Substitutions in a nanobody modelled against YtxJ

The target is the bacillithiol system redox-active protein YtxJ from an unclassified Paenibacillus, possibly a single domain of it.

Target sequence: MIHVIQTLAELDAQIIQSQSIPTFIFKHSTRCGTSRNAHARVQQFIETITQEGHSFHLVMVRVIEEREISNEISRRFSIIHQSPQILLIRNGQLVWHASHQQIDPAQMRLALLGKL

Starting nanobody, numbered sequentially along the chain: QVQLQESGGGLVQPGGSLRLSCAASGRTDDIYASSWFRQAPGKEREFVAVASGSRGSAFYADSVQGRFTVSRDDAKNTVYLQMNSLKPEDTAVYYCAIFEFVRFLHAKIYWGQGTQVTVSS

All structures and binding outcomes described here come from structure prediction, not from measurement.

Predicted binding to the target after S57F+I109V is reduced relative to the starting design, which serves as the first parent. In the parent, binder S57 in CDR2 only grazes target A9, and binder I109 in CDR3 packs against target Q19. The variant cannot be placed on the target with confidence, so its contacts are unknown. Phenylalanine may be too bulky for the space beside the target helix, or the shorter valine may fall short of Q19. The parent is retained.

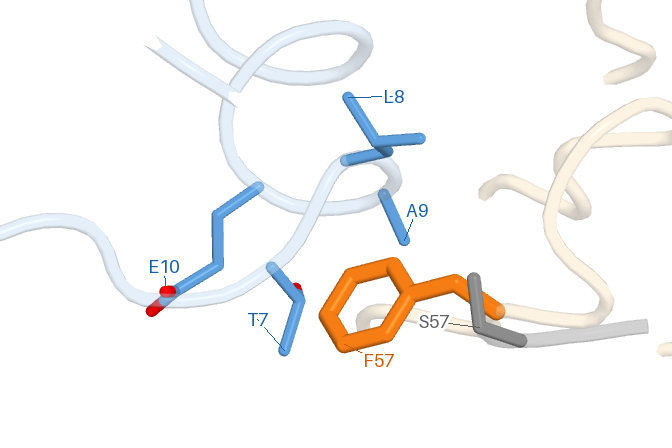
S57F, with the variant laid onto the parent's pose near target T7, L8, A9 and E10; the old side chain is gray, the new one orange and the target's residues blue. Here and below, any dashes link polar atoms that lie close in one sampled model; the text follows the consensus of the predictions, so the two can differ.

Y32H+S57Y is examined next, and predicted binding is diminished by it. Binder Y32 in CDR1 has only marginal contact with target D12 and R75 in the parent, as S57 does with target A9. Again no reliable pose emerges. Both variants with an aromatic ring at binder position 57 fare worse, which suggests limited room there, although each carries a second substitution that could be responsible.

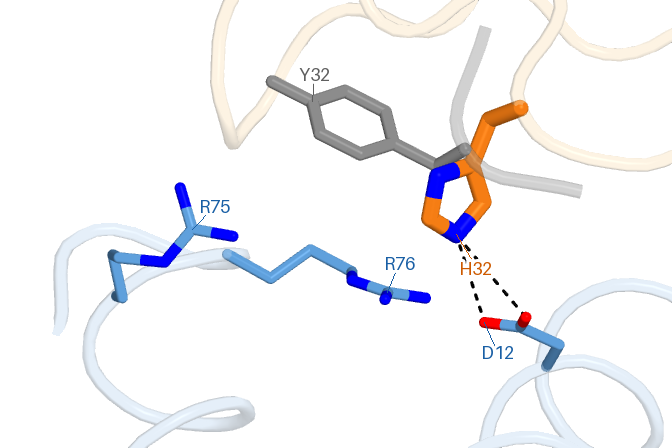
Y32H shown with target D12, R75 and R76.

Relative to the parent, G53M+F101R is predicted to make the nanobody a poorer binder. Binder G53 in CDR2 makes no steady contact with the target, while F101 in CDR3 packs against target R76. The variant has no dependable pose. Methionine could restrict a loop that relies on the flexibility of glycine, and arginine replaces a ring with a positive charge near a positive part of the target. The two effects cannot be separated here.

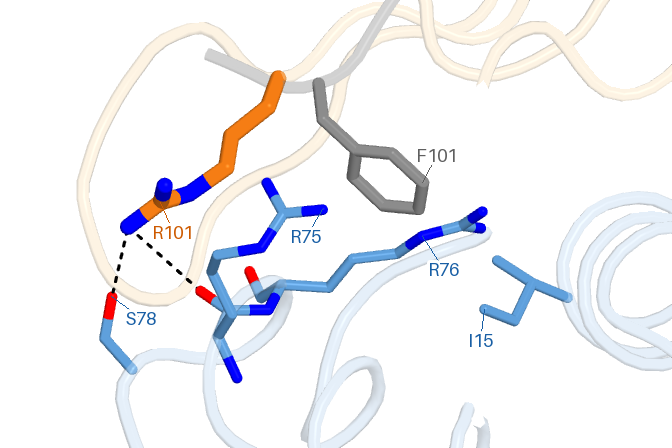
F101R shown with target I15, R75, R76 and S78.

After H106R, predicted binding is essentially unchanged. Binder H106 in CDR3 has no consistent target contact, and the longer arginine only brushes target G92 and Q93. The position appears to lie at the rim of the interface, where a charged side chain is tolerated but adds little. The starting design remains the parent.

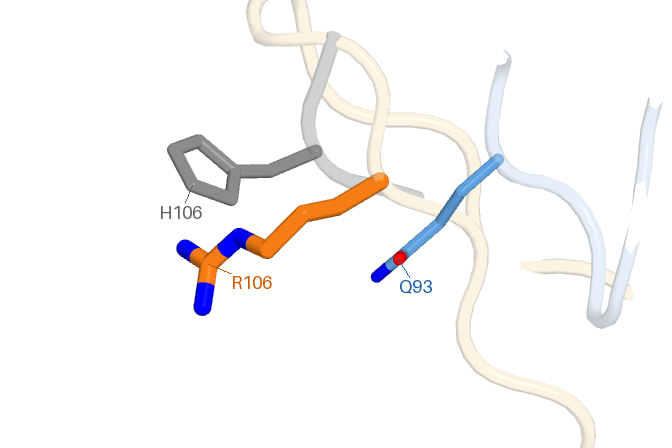
H106R shown with target Q93.

The next variant carries S52N+R55D, both in CDR2, and predicted binding is greatly enhanced. In the parent, binder S52 packs against target A9, and binder R55 forms a salt bridge with target E68. N52 keeps the A9 contact, extends to target L8 and forms a hydrogen bond with target D12. D55 gives up the salt bridge and packs against L8. The unchanged binder S57 also gains a hydrogen bond to the backbone of target A9.

Asparagine reaches farther than serine, and its amide is a good donor for a carboxylate such as D12. A plausible reading is that CDR2 now fits more closely against the start of the target helix, and that this fit is worth more than the salt bridge. Neither substitution is tested alone, so the gain belongs to the pair. This variant becomes the parent.

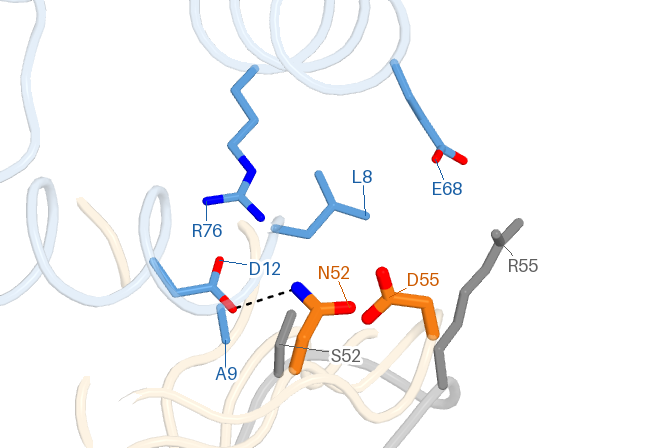
S52N+R55D shown with target L8, A9, D12, E68 and R76.

Relative to the new parent, D55Y+F59W is predicted to give a much poorer binder. In the parent, binder D55 rests on target L8, and F59, also in CDR2, lies across target A9, E10 and A13. No confident placement is found for the variant. Both substitutions add bulk, and the small alanines of the target probably let the loop approach too closely for one or both larger rings to fit. The parent is kept.

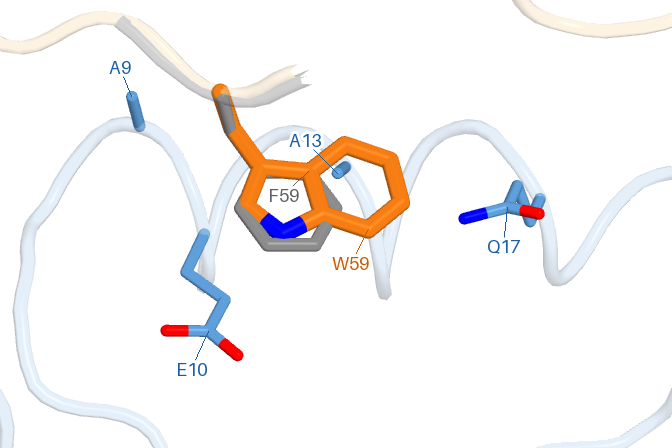
F59W, with the variant laid onto the parent's pose near target A9, E10, A13 and Q17.

Predicted binding after N52Y+F59A is sharply reduced. Tyrosine replaces the binder amide that bonds to target D12 and packs on L8 and A9, while alanine removes the ring that covers target A9, E10 and A13. The variant yields no trustworthy pose. Crowding at binder position 52, loss of its hydrogen bond and loss of nonpolar surface at position 59 are all possible causes.

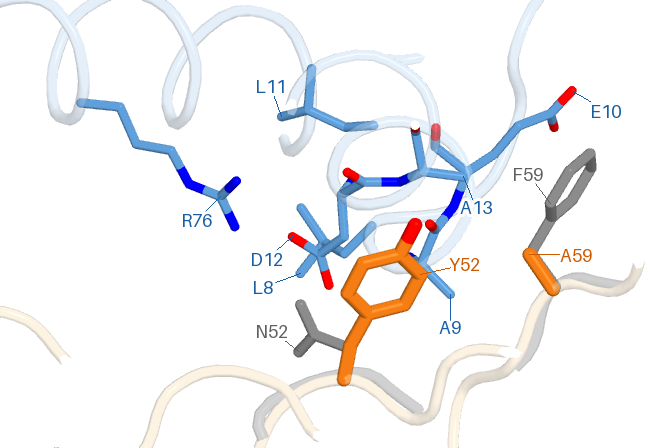
N52Y+F59A, with the variant laid onto the parent's pose near target L8, A9, E10, D12 and A13.

When Y32R+F59L is examined, predicted binding is strongly diminished. In this parent, binder Y32 packs against target D12 and R76, whereas R32 sits close to the like charge of target R75. Binder L59 retains only target E10 of the three residues that phenylalanine covers. Elsewhere, binder D55 gains a hydrogen bond to the backbone of target L8 and binder S57 packs on target T7, but these evidently do not compensate. Charge repulsion and poorer coverage of the two target alanines may both contribute, and the variant is set aside.

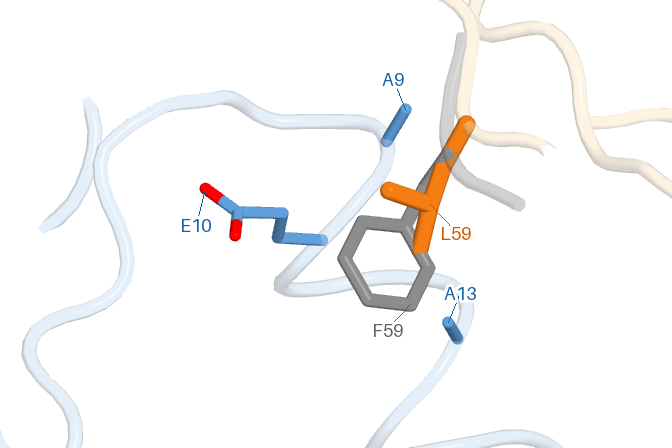
F59L shown with target A9, E10 and A13.

Compared with the parent, S35N+A58N is predicted to make a far weaker binder. Binder S35 in CDR1 makes only slight contact with target I16, as does binder A58 in CDR2 with target A9. The variant cannot be positioned reliably, and such light contacts do not account for so large a loss. The larger, polar asparagines may fit poorly beside nonpolar target residues or disturb the nanobody's own packing.

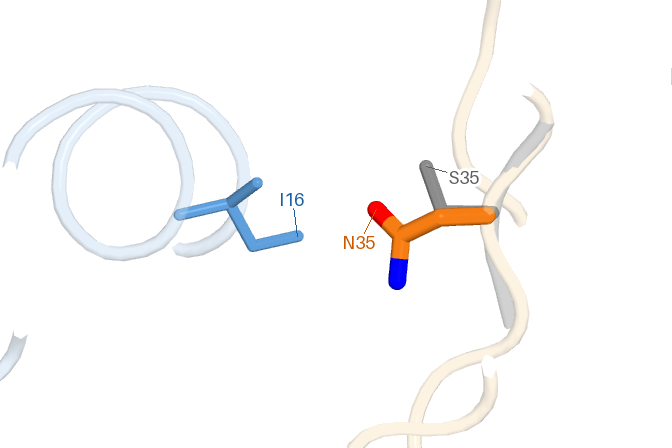
S35N, with the variant laid onto the parent's pose near target I16.

With F104Q, predicted binding stays about the same. Binder F104 in CDR3 packs against S78 in a target loop, and glutamine keeps only a faint contact with it. Since the ring can be removed at no evident cost, its packing on this small polar residue probably contributes little. The substitution is not carried forward.

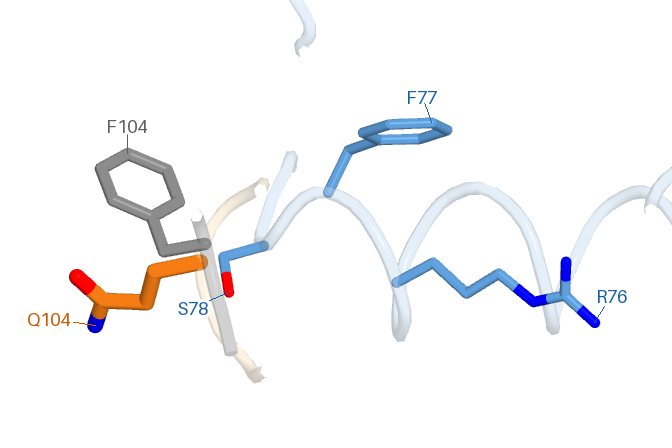
F104Q shown with target R76, F77 and S78.

V50N+F101K is examined next, and it greatly diminishes predicted binding. Binder V50 in CDR2 packs against target A9, D12, A13 and I16, which line one face of a helix, and binder F101 lies against target R76. The variant has no well-defined pose. An amide at position 50 would probably lose water against a largely nonpolar surface without finding enough hydrogen-bond partners. Lysine near R76 could add a penalty, but its share is unknown.

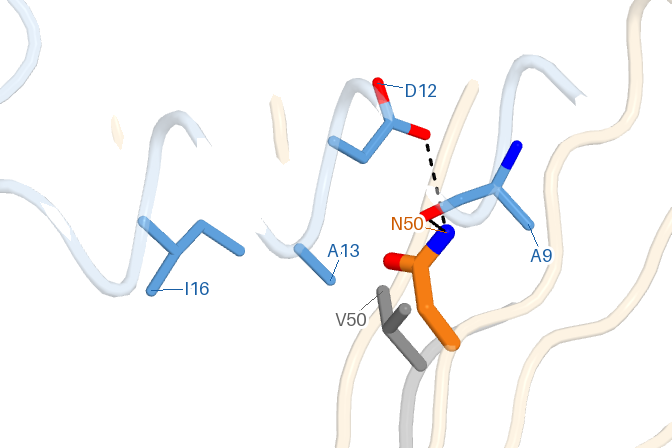
V50N shown with target A9, D12, A13 and I16.

Relative to the parent, L105W is predicted to give an equivalent binder. Binder L105 in CDR3 only skims target G92 in this parent, whereas tryptophan packs against target F77 and L94. The added hydrophobic contact brings no clear benefit, which suggests that side-chain bulk at this position is accommodated but does little to hold the complex together. The parent is unchanged.

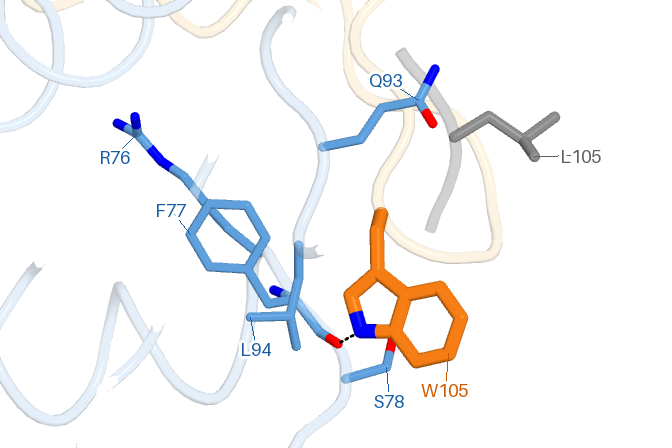
L105W shown with target R76, F77, S78, Q93 and L94.

Predicted binding after F59N+I109F is reduced. Binder N59 still contacts target A9 and E10 but loses A13. Binder I109 is only loosely in touch with target Q19 in the parent, whereas F109 spreads over target I15, I16, Q19, N91 and G92, and binder F99 gains contact with target D12. Broader CDR3 contact therefore does not guarantee a better design. Every variant that replaces F59, whether with tryptophan, alanine, leucine or asparagine, fares worse. This points to phenylalanine as a good match for the target's alanine patch, although none of these replacements is made alone.

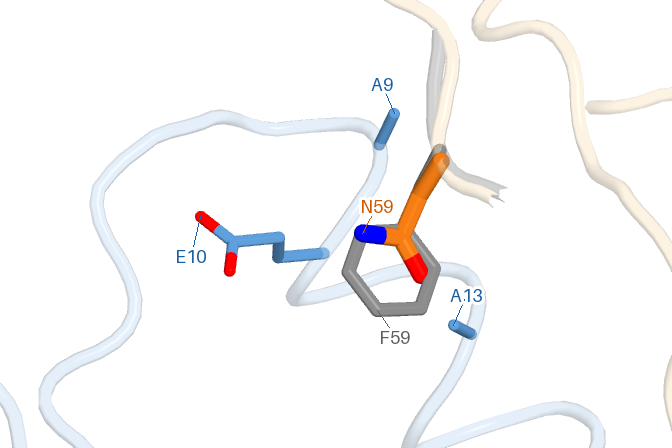
F59N shown with target A9, E10 and A13.

The next variant combines H106R+A107L in CDR3, and predicted binding is enhanced. In the current parent, binder H106 packs against target Q93 and forms a hydrogen bond with it, while R106 keeps only a light contact. Binder A107 has no steady partner, and leucine reaches target G92. Because glycine has no side chain, it leaves backbone surface against which a leucine can settle. H106R alone is neutral in the starting design, so A107L is the likelier source of the gain, but that comparison involves a different parent. Both substitutions are carried forward.

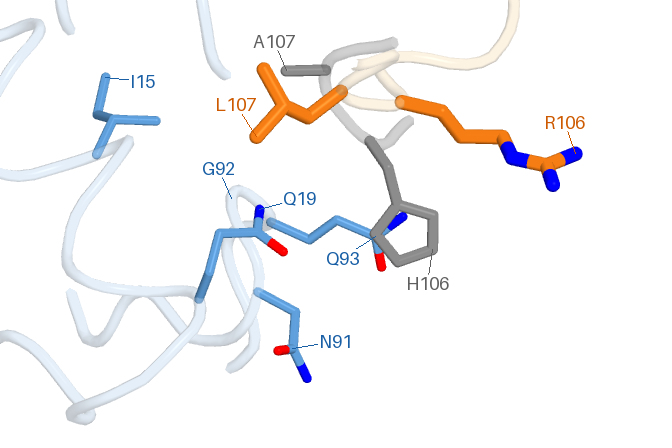
H106R+A107L shown with target I15, Q19, N91, G92 and Q93.

Relative to this parent, F99L is predicted to make a much poorer binder. Binder F99 in CDR3 packs against target I16, and leucine contacts D12 and I15 as well as I16. Binder L107 gains packing on target I15 and F77 and a backbone hydrogen bond to target Q93. Binder V50, however, loses its contacts with target D12 and I16. The smaller side chain may let the nanobody shift toward its CDR3 side at the expense of CDR2 packing. The parent is retained.

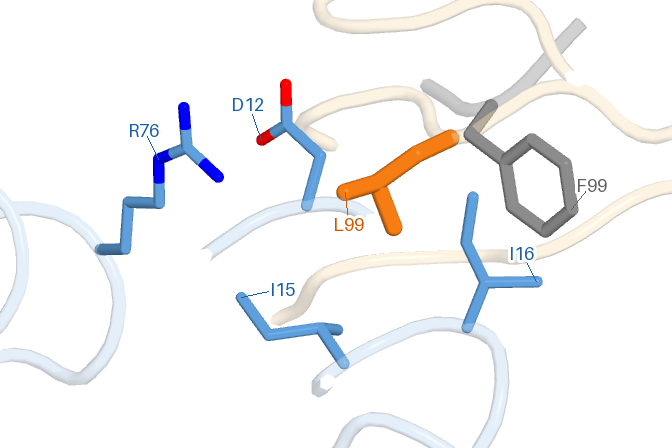
F99L shown with target D12, I15, I16 and R76.

After F99L+F101R, predicted binding is about level with that of the parent. Binder L99 packs against target I15 and I16, and R101 trades the phenylalanine's packing on target R76 for a glancing contact with R75. Binder L107 again gains target F77 and the backbone bond to Q93, and framework F37 gains target Q17. Binder V50 again loses target D12 and I16, and binder L105 loses target S78.

Adding F101R thus offsets the predicted cost of F99L, for reasons the contacts do not make clear. The lost V50 contacts cannot fully explain the preceding result, and a positive charge at binder position 101 is not always harmful. The parent is kept.

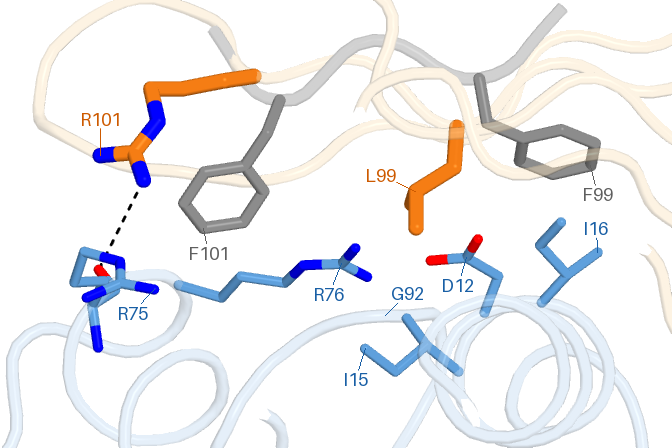
F99L+F101R shown with target D12, I15, I16, R75, R76 and G92.

L105G is examined next, and it enhances predicted binding. In the parent, binder L105 packs against target F77 and S78. Glycine gives up this packing and forms a backbone-to-backbone hydrogen bond with target R76. Binder F101 gains contact with target D12, while binder I109 loses target Q19. Glycine probably allows CDR3 to bend or approach in a way that bulky residues do not, which is consistent with the lack of benefit from tryptophan. The substitution is adopted.

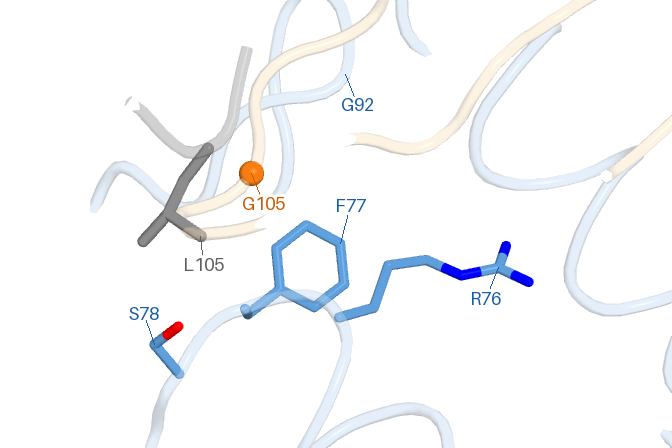
L105G shown with target R76, F77, S78 and G92.

The best design overall carries S52N+R55D+L105G+H106R+A107L. It is predicted to bind far better than the starting nanobody, and its interface is modelled with confidence.

Final sequence: QVQLQESGGGLVQPGGSLRLSCAASGRTDDIYASSWFRQAPGKEREFVAVANGSDGSAFYADSVQGRFTVSRDDAKNTVYLQMNSLKPEDTAVYYCAIFEFVRFGRLKIYWGQGTQVTVSS

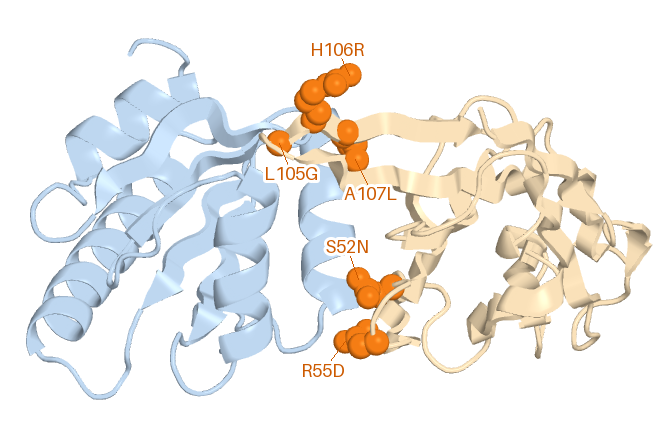
The final complex, with the target in pale blue, the binder in pale orange and the side chains that differ from the start as orange spheres.

The predictions favor a binder that covers the target helix from L8 to I16 with closely fitted nonpolar side chains: V50 on target A9, A13 and I16, F59 on target A9, E10 and A13, F37 and F99 on target I16, and A33 on target D12. At the start of that helix they favor small polar binder residues, with N52 bonding to target D12, S57 bonding to the backbone of target A9, and D55 resting on target L8 despite the nearby like charge of target E68. In CDR3 they favor F101 against target D12, I15 and R76, backbone hydrogen bonds from F104 and G105 to target S78 and R76 respectively, and the R106 and L107 pair. The side chain at binder position 104 appears less important.

The predictions disfavor F99L on its own. With less certainty, because the substitutions come in pairs, they also disfavor replacing binder F59, aromatic rings at binder positions 52, 55 and 57, asparagine at 35, 50 or 58, and a positive charge at 32 beside target R75. For this target, a close fit to the helix and well-placed hydrogen bonds appear to matter more for predicted binding than added bulk.